Researcher: The target is a response regulator transcription factor from Chloroflexota.

Target sequence: MQAARPSKAPREAAMAESPARILVVDDEPAMVGALSALLGEAGHRIVPAYDGREALDRFRAEAPDLVLLDLAMPGLDGAAVCRQLREESDVPIIVVSGERDAAVTVELLDLGADDYVRKPFRGDELLARLRAVLRRRESPAGGAGWTVDRRRHEIAWQGQAIPLTLIEHRLVQRLVEHAGEVVPQAELLAAGWPMERDPDPLWLKPHLVRVRDKLRDAGAPLPEAVRGVGHRIPAEDGQGSPGRNRPATESRPSRH

Starting minibinder: GGKLFNFAKEEFKQQVPNYKEFEPELDELLKKLFEEAGGELPVDMYEFVYLLKQFIEEARRRSQ

Modelled complex:
């Protein structure tokens, strides 16, 4: 990420965007048209849908890389569409929401939406959120051996699913997302127990013990305690880079 | 920015039979919306669509 001053930064100075097929779902044809023009100028291919049934049909037929979904569609609840899409796939979903923002936010996260955009919104804001969501799908945290199935709450190492409870999954996901970095104890507690206002630090160790046992059985990297700070799952060897041209100053080489 | 501007003009042409009579007014509306946003994108995508729809409806009413 550039730390440049913002006064003249061109939008292309951010990471180059890979073209994606985007299903745009909104019951207002003028909005679909406007979003299609916006996203098309950014290089994406657009699949329009104007109601929930059409969205599901087009999703199945076109296999989009991302779904942009309006919640406030007449006739079919946008949350119901989100639920159905999540039951069928792990496709990234960005939800556009209006007046029901506070009460709906927790529901949207539980339904597996990857991000949301509140009205009113700017086109450049939408483009930035879309880039962030697509980037996360292309480069999972932790590198080559880990996969995370957010829909089924499963984590796998080298293709082998690891049987984790919900709390264990949340802890491992956070550690894997930050592989090679120390995750502070407070951050792990917040990840494992997101509905607890004041989680007890003593809860962490018993769950991490079980996590270590399960990861060991799978042959996966194990969490390490960093005394007084938190925990870390080792990163994979840095030489495993896929040949992409990374700036040398931002990719720290492994200790070889 | 250019594709969104062109989208608005094509949408107008498709929906208003005598669109040429209204083109100067449409051009002025669009320039204002894009200039207030610094020239590339409207500040609010929802407001942009709403105002475009209202303008098209008024033009259709005046032409019928």
């Amino acid at each position: 990420m550039q730390a440049a001053r913002p006064s003249k930064a061109p939008r292309e100075a951010a990471m180059a965007e890979s073209p994606a097929r985007i299903l745009v779902v909104d019951d207002e044809p003028a909005m679909v048209g406007a979003l299609s023009a916006l996203l098309g100028e950014a290089g994406h291919r657009i699949v329009p849908a104007y109601d929930g049934r059409e969205a599901l049909d087009r999703f199945r037929a076109e296999a989009p890389d991302l779904v942009l979904l309006d919640l406030a569609m007449p006739g079919l609840d946008g949350a119901a569409v989100c639920r159905q899409l999540r039951e069928e796939s792990d496709v990234p979903i960005i939800v556009v929401s209006g007046e029901r923002d506070a009460a709906v936010t927790v529901e949207l996260l539980d339904l597996g939406a990857d991000d949301y955009v509140r009205k009113p919104f700017r086109g450049d804001e939408l483009l930035a959120r879309l880039r962030a969501v697509l980037r996360r799908r292309e480069s999972p945290a932790g590198g080559a051996g880990w996969t995370v199935d957010r829909r089924r709450h499963e984590i796998a190492w080298q293709g082998q699913a690891i049987p984790l409870t919900l709390i264990e999954h949340r802890l491992v996901q956070r550690l894997v997302e930050h592989a090679g970095e120390v995750v502070p104890q407070a951050e792990l507690l917040a990840a494992g127990w997101p509905m607890e206002r004041d989680p007890d630090p003593l809860w962490l160790k018993p769950h991490l013990v079980r996590v270590r046992d399960k990861l060991r059985d799978a042959g996966a990297p194990l969490p390490e305690a960093v005394r007084g700070v938190g925990h870390r799952i080792p990163a994979e060897d840095g030489q495993g880079s896929p040949g992409r041209n990374r700036p040398a100053t931002e990719s720290r080489p492994s200790r070889h | 920015g250019g594709k969104l501007f062109n989208f608005a003009k094509e949408e107008f042409k498709q929906q208003v039979p005598n669109y040429k009579e209204f083109e100067p007014e449409l051009d002025e509306l669009l320039k204002k919306l894009f200039e207030e946003a610094g020239g590339e994108l409207p500040v609010d995508m929802y407001e942009f669509v709403y105002l475009l729809k209202q303008f098209i409806e008024e033009a259709r009413r005046r032409s019928q």

Modeller: All structures and effects here are model predictions, untested by experiment.

Researcher: Would L41Q in the binder be predicted to help or hurt the interaction?

Modeller: Neither, really, so the starting design remains the template. The loop leucine rests against target L38, G123 and D124, while glutamine only grazes these and L127. That side-chain packing seems to contribute little.

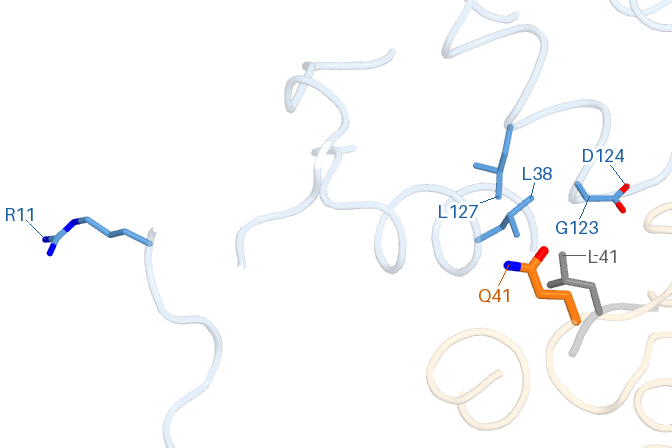
L41Q near target L38, G123, D124 and L127, with the old side chain gray, the new one orange and target residues blue. In every panel, a dashed line is a polar contact in that particular model; a bond that most other predictions lack is treated as absent in the text.

Researcher: I'm curious whether K3R/V49M is expected to hold the target more firmly than the template does.

Modeller: No, less firmly. In helix 1, arginine keeps lysine's contacts with target A37 and E41, adding G40 and a backbone hydrogen bond to E41. In helix 3, methionine reaches beyond target A30 and M31 to A34. However, binder G1 loses its hydrogen bond to target E41, and binder L41 and K53 lose their packing against target G123 and E28, respectively. Neither change can be blamed alone.

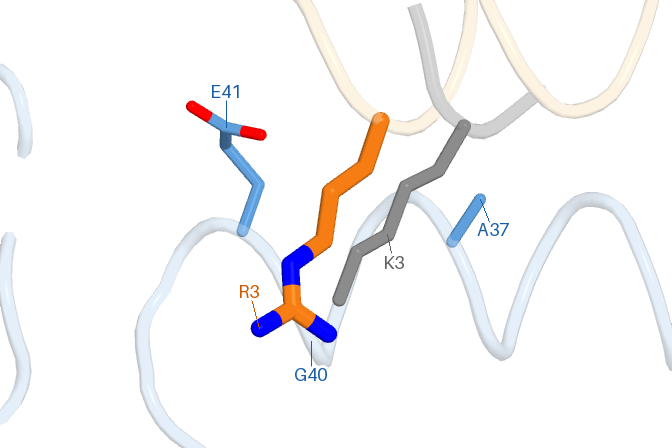
K3R beside target A37, G40 and E41.

Researcher: Describe the predicted binding consequence of L4G.

Modeller: Decline. This helix 1 leucine covers target A34. Glycine instead makes a backbone hydrogen bond to target E41, and the binder shifts, picking up target P29, I46 and Y50 while its own G1 and K3 lose their contacts. Leucine's nonpolar bulk probably helps seat the helix.

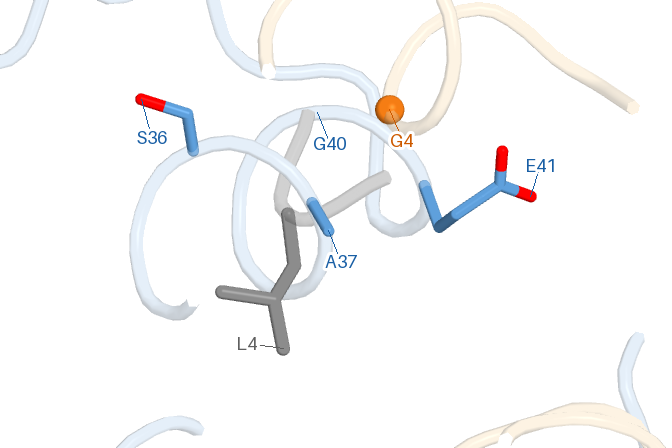
L4G near target S36, A37, G40 and E41, with the old binder laid onto the new pose.

Researcher: What's the modelled effect of L41I on binding?

Modeller: Neutral. Isoleucine meets target L38, G123 and D124 just as leucine does, again suggesting a tolerant position. The template keeps leucine.

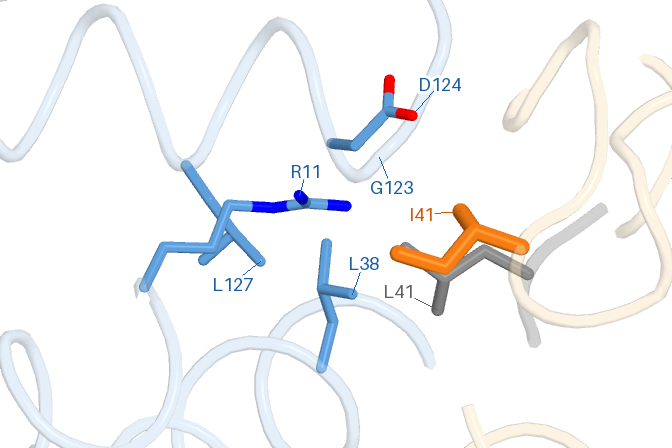
L41I near target L38, G123, D124 and L127.

Researcher: Is D44A expected to enhance or reduce affinity?

Modeller: It is expected to reduce it. The aspartate, in the loop just before helix 3, lies against target P120. With alanine, the binder cannot be placed reliably, so the contacts offer no explanation.

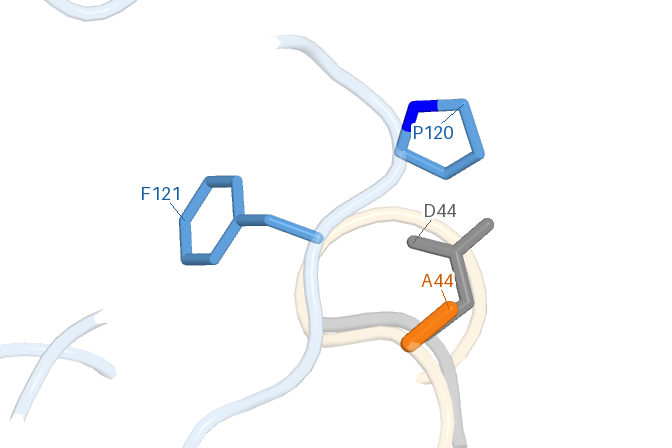
D44A beside target P120 and F121.

Researcher: Does P42S strengthen the binder's predicted hold?

Modeller: Yes, greatly, and this design becomes the template. The loop proline has no consistent target contact, and serine only brushes target R122 and D124. Nearby, though, binder L41 gains backbone-to-backbone hydrogen bonds with target G123 and D124, and binder F48 settles against target A34. Binder L41 gives up packing against target L38 and G123, and binder G2 loses its hydrogen bond to target E41. Proline's ring restricts the backbone, so removing it plausibly lets the loop pair with the target's main chain.

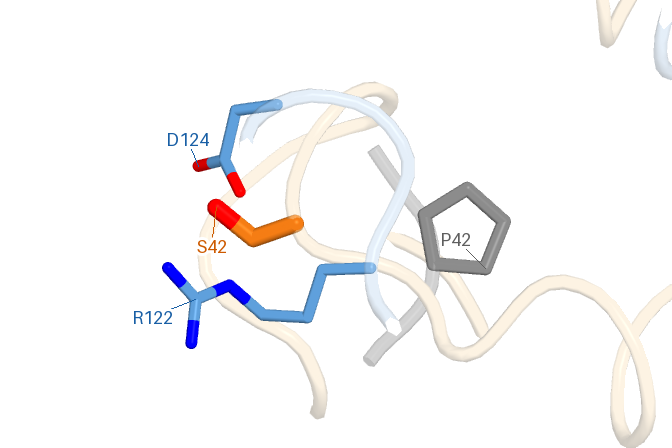
P42S near target R122 and D124, with the old binder laid onto the new pose.

Researcher: Would V49F help or hurt the modelled interaction?

Modeller: Hurt, badly. Valine sits against target A30 and M31. Phenylalanine also reaches target E28, but binder K53 loses its salt bridge to E28 and its packing there and on A30. Both designs with a larger residue 49 disturb K53, which suggests that space is tight.

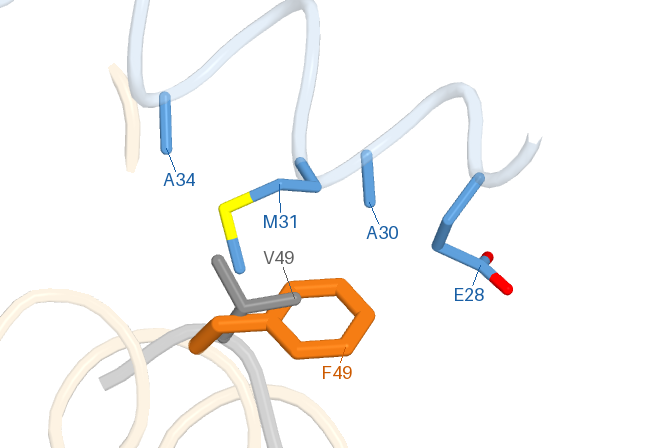
V49F among target E28, A30, M31 and A34.

Researcher: Does D44M/F48M leave the target more firmly bound in the predictions?

Modeller: No, far less firmly. Binder residue 44 loses its light contact with target P120 and F121, and M48 in helix 3 only skims target A34, which phenylalanine covers. Binder L41 loses its backbone hydrogen bonds, and binder F7 leaves target A37. A new backbone bond from binder S42 to target G123 and contact between binder Y46 and target P120 apparently cannot compensate. This design doesn't separate the two changes.

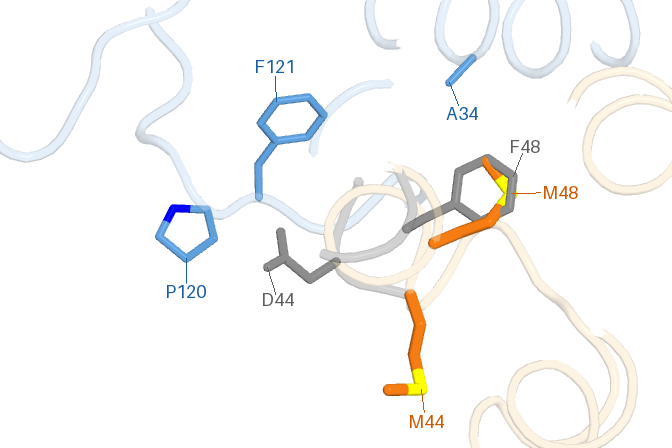
D44M/F48M near target A34, P120 and F121.

Researcher: What does F7T do to computed binding?

Modeller: Decline, and a steep one. The helix 1 phenylalanine spans target A30, G33, A34 and A37, whose small size leaves a flat helical surface suited to a ring. Threonine reaches only A37. The lost nonpolar coverage likely outweighs a new backbone hydrogen bond from binder S42 to target R122.

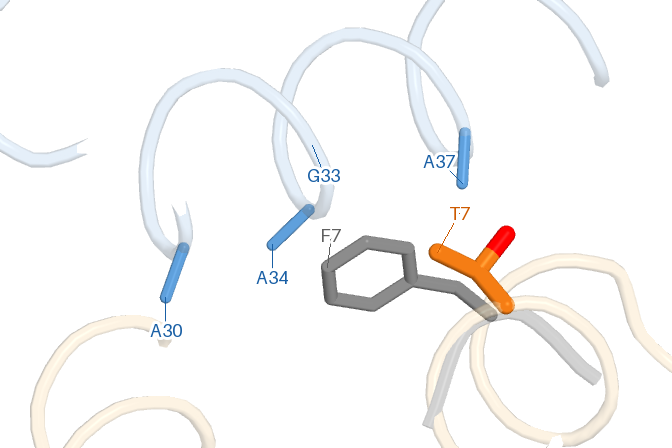
F7T against target A30, G33, A34 and A37.

Researcher: What's the predicted effect of S42G on binding?

Modeller: Neutral, so serine stays. Glycine trades serine's faint contacts with target R122 and D124 for a backbone hydrogen bond to R122, and binder K3 picks up target G40. Since glycine does as well, the earlier gain probably comes from removing proline rather than adding a hydroxyl.

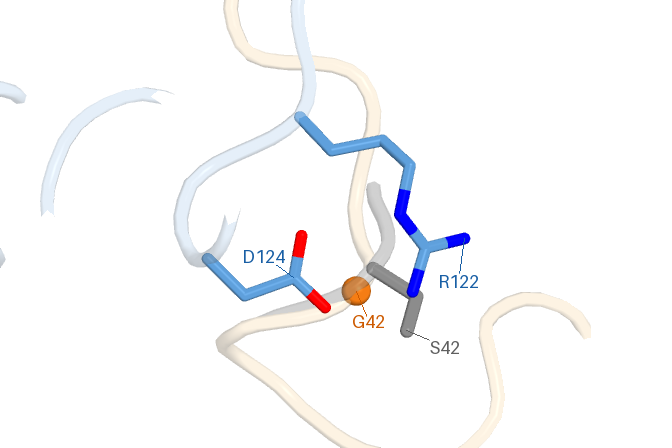
S42G beside target R122 and D124.

Researcher: Is D44E expected to be affinity-enhancing or affinity-reducing?

Modeller: Expected to be strongly reducing. Aspartate lightly touches target P120 and F121, whereas glutamate yields no dependable bound arrangement. It has the same charge on a longer side chain, so charge alone seems insufficient.

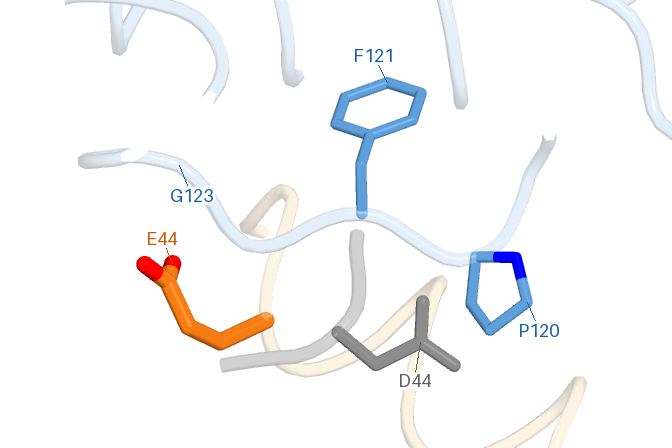
D44E near target P120, F121 and G123.

Researcher: Does D44I strengthen the binder's grip?

Modeller: No, predicted binding gets much weaker. Isoleucine loses even the glancing contact with target P120 and F121, though that hardly explains so large a drop. Aspartate often caps the start of a helix by accepting backbone hydrogen bonds. Such a role at helix 3 is only an inference, but it fits the results with alanine, methionine, glutamate and isoleucine.

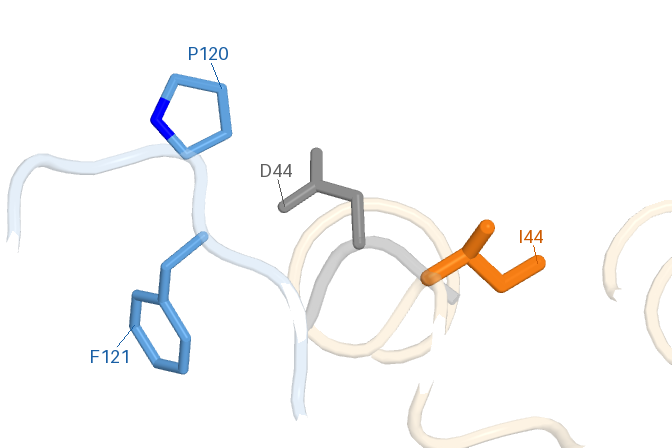
D44I beside target P120 and F121.

Researcher: Would Y46Q be expected to help or hurt?

Modeller: Help, and it joins P42S in the template. Like tyrosine, this helix 3 glutamine lies against target M31, K119 and F121, but it adds a hydrogen bond to the F121 backbone. Its flexible amide probably reaches a polar partner that the rigid ring cannot.

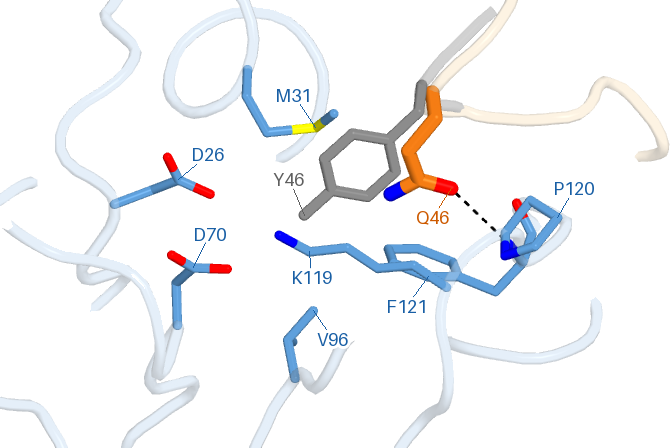
Y46Q among target residues including M31, K119 and F121.

Researcher: I'd like to know whether K3A/E11Y is predicted to bind more firmly than that template.

Modeller: Yes, more firmly, and both helix 1 changes are kept. Alanine preserves lysine's contacts with target A37 and E41, while tyrosine leans on target A30, where glutamate has no lasting contact. Binder L41 gains packing against target D124, and binder M45 exchanges target L38 for R122. Hydrogen bonds from binder S42 to target D124 and binder V43 to target G123 disappear. Tyrosine may extend the aromatic cover beside binder F7, but neither change is assessed alone.

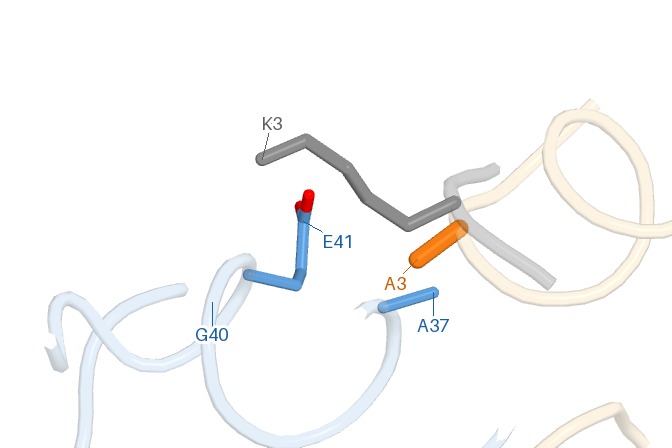
K3A beside target A37, G40 and E41.

Researcher: Give me a word for the predicted binding consequence of L41M/M45Q.

Modeller: Decline, a large one. In the template, binder L41 bonds to the backbone of target G123 and D124 and rests against D124 and L127. Binder M45, in helix 3, nestles among target A34, F121, R122 and G123 and pairs with the F121 backbone. The changed binder has no trustworthy placement. Polar glutamine may suit that largely nonpolar site poorly, though L41M could also contribute.

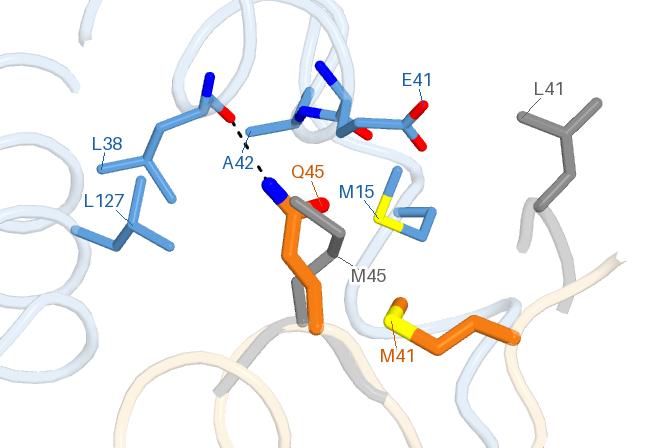
L41M/M45Q with target L38, E41, A42 and L127, the old binder laid onto the new pose.

Researcher: Which design ranks best overall?

Modeller: K3A/E11Y/P42S/Y46Q, which has a confidently modelled interface and is predicted to bind far better than the start.

Its sequence: GGALFNFAKEYFKQQVPNYKEFEPELDELLKKLFEEAGGELSVDMQEFVYLLKQFIEEARRRSQ

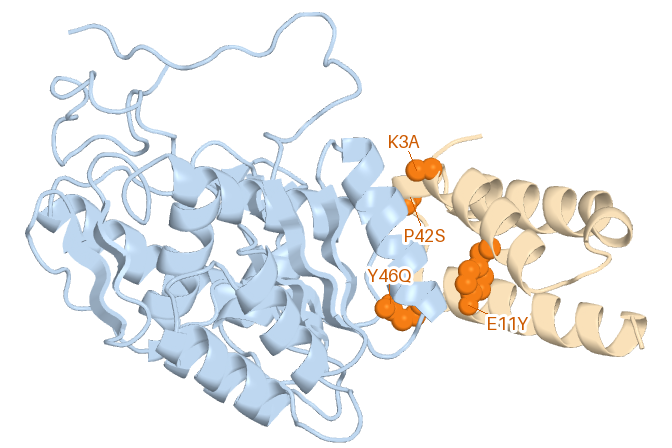
The final complex, with the target pale blue, the binder pale orange and side chains that differ from the start as orange spheres.

Researcher: What does this target want from a binder?

Modeller: The predictions favor nonpolar cover over the target helix from A30 to A37, supplied by binder L4, F7, M45 and F48, with Y11 favored when paired with A3. They prefer a compact valine at binder position 49, leaving binder K53 its salt bridge to target E28.

Along target F121 to D124, they favor hydrogen bonds to the backbone, made by the main chain of binder L41 and M45 and by glutamine at 46. Binder position 42 suits serine or glycine, and 44 is best left as aspartate despite its sparse contacts. Position 41 tolerates glutamine or isoleucine, at least in the starting design.

In the binder, they disfavor proline at 42, glycine at 4, threonine at 7 and bulk at 49. Glutamine at 45 and methionine at 48 are also suspect, though each appears only alongside another change.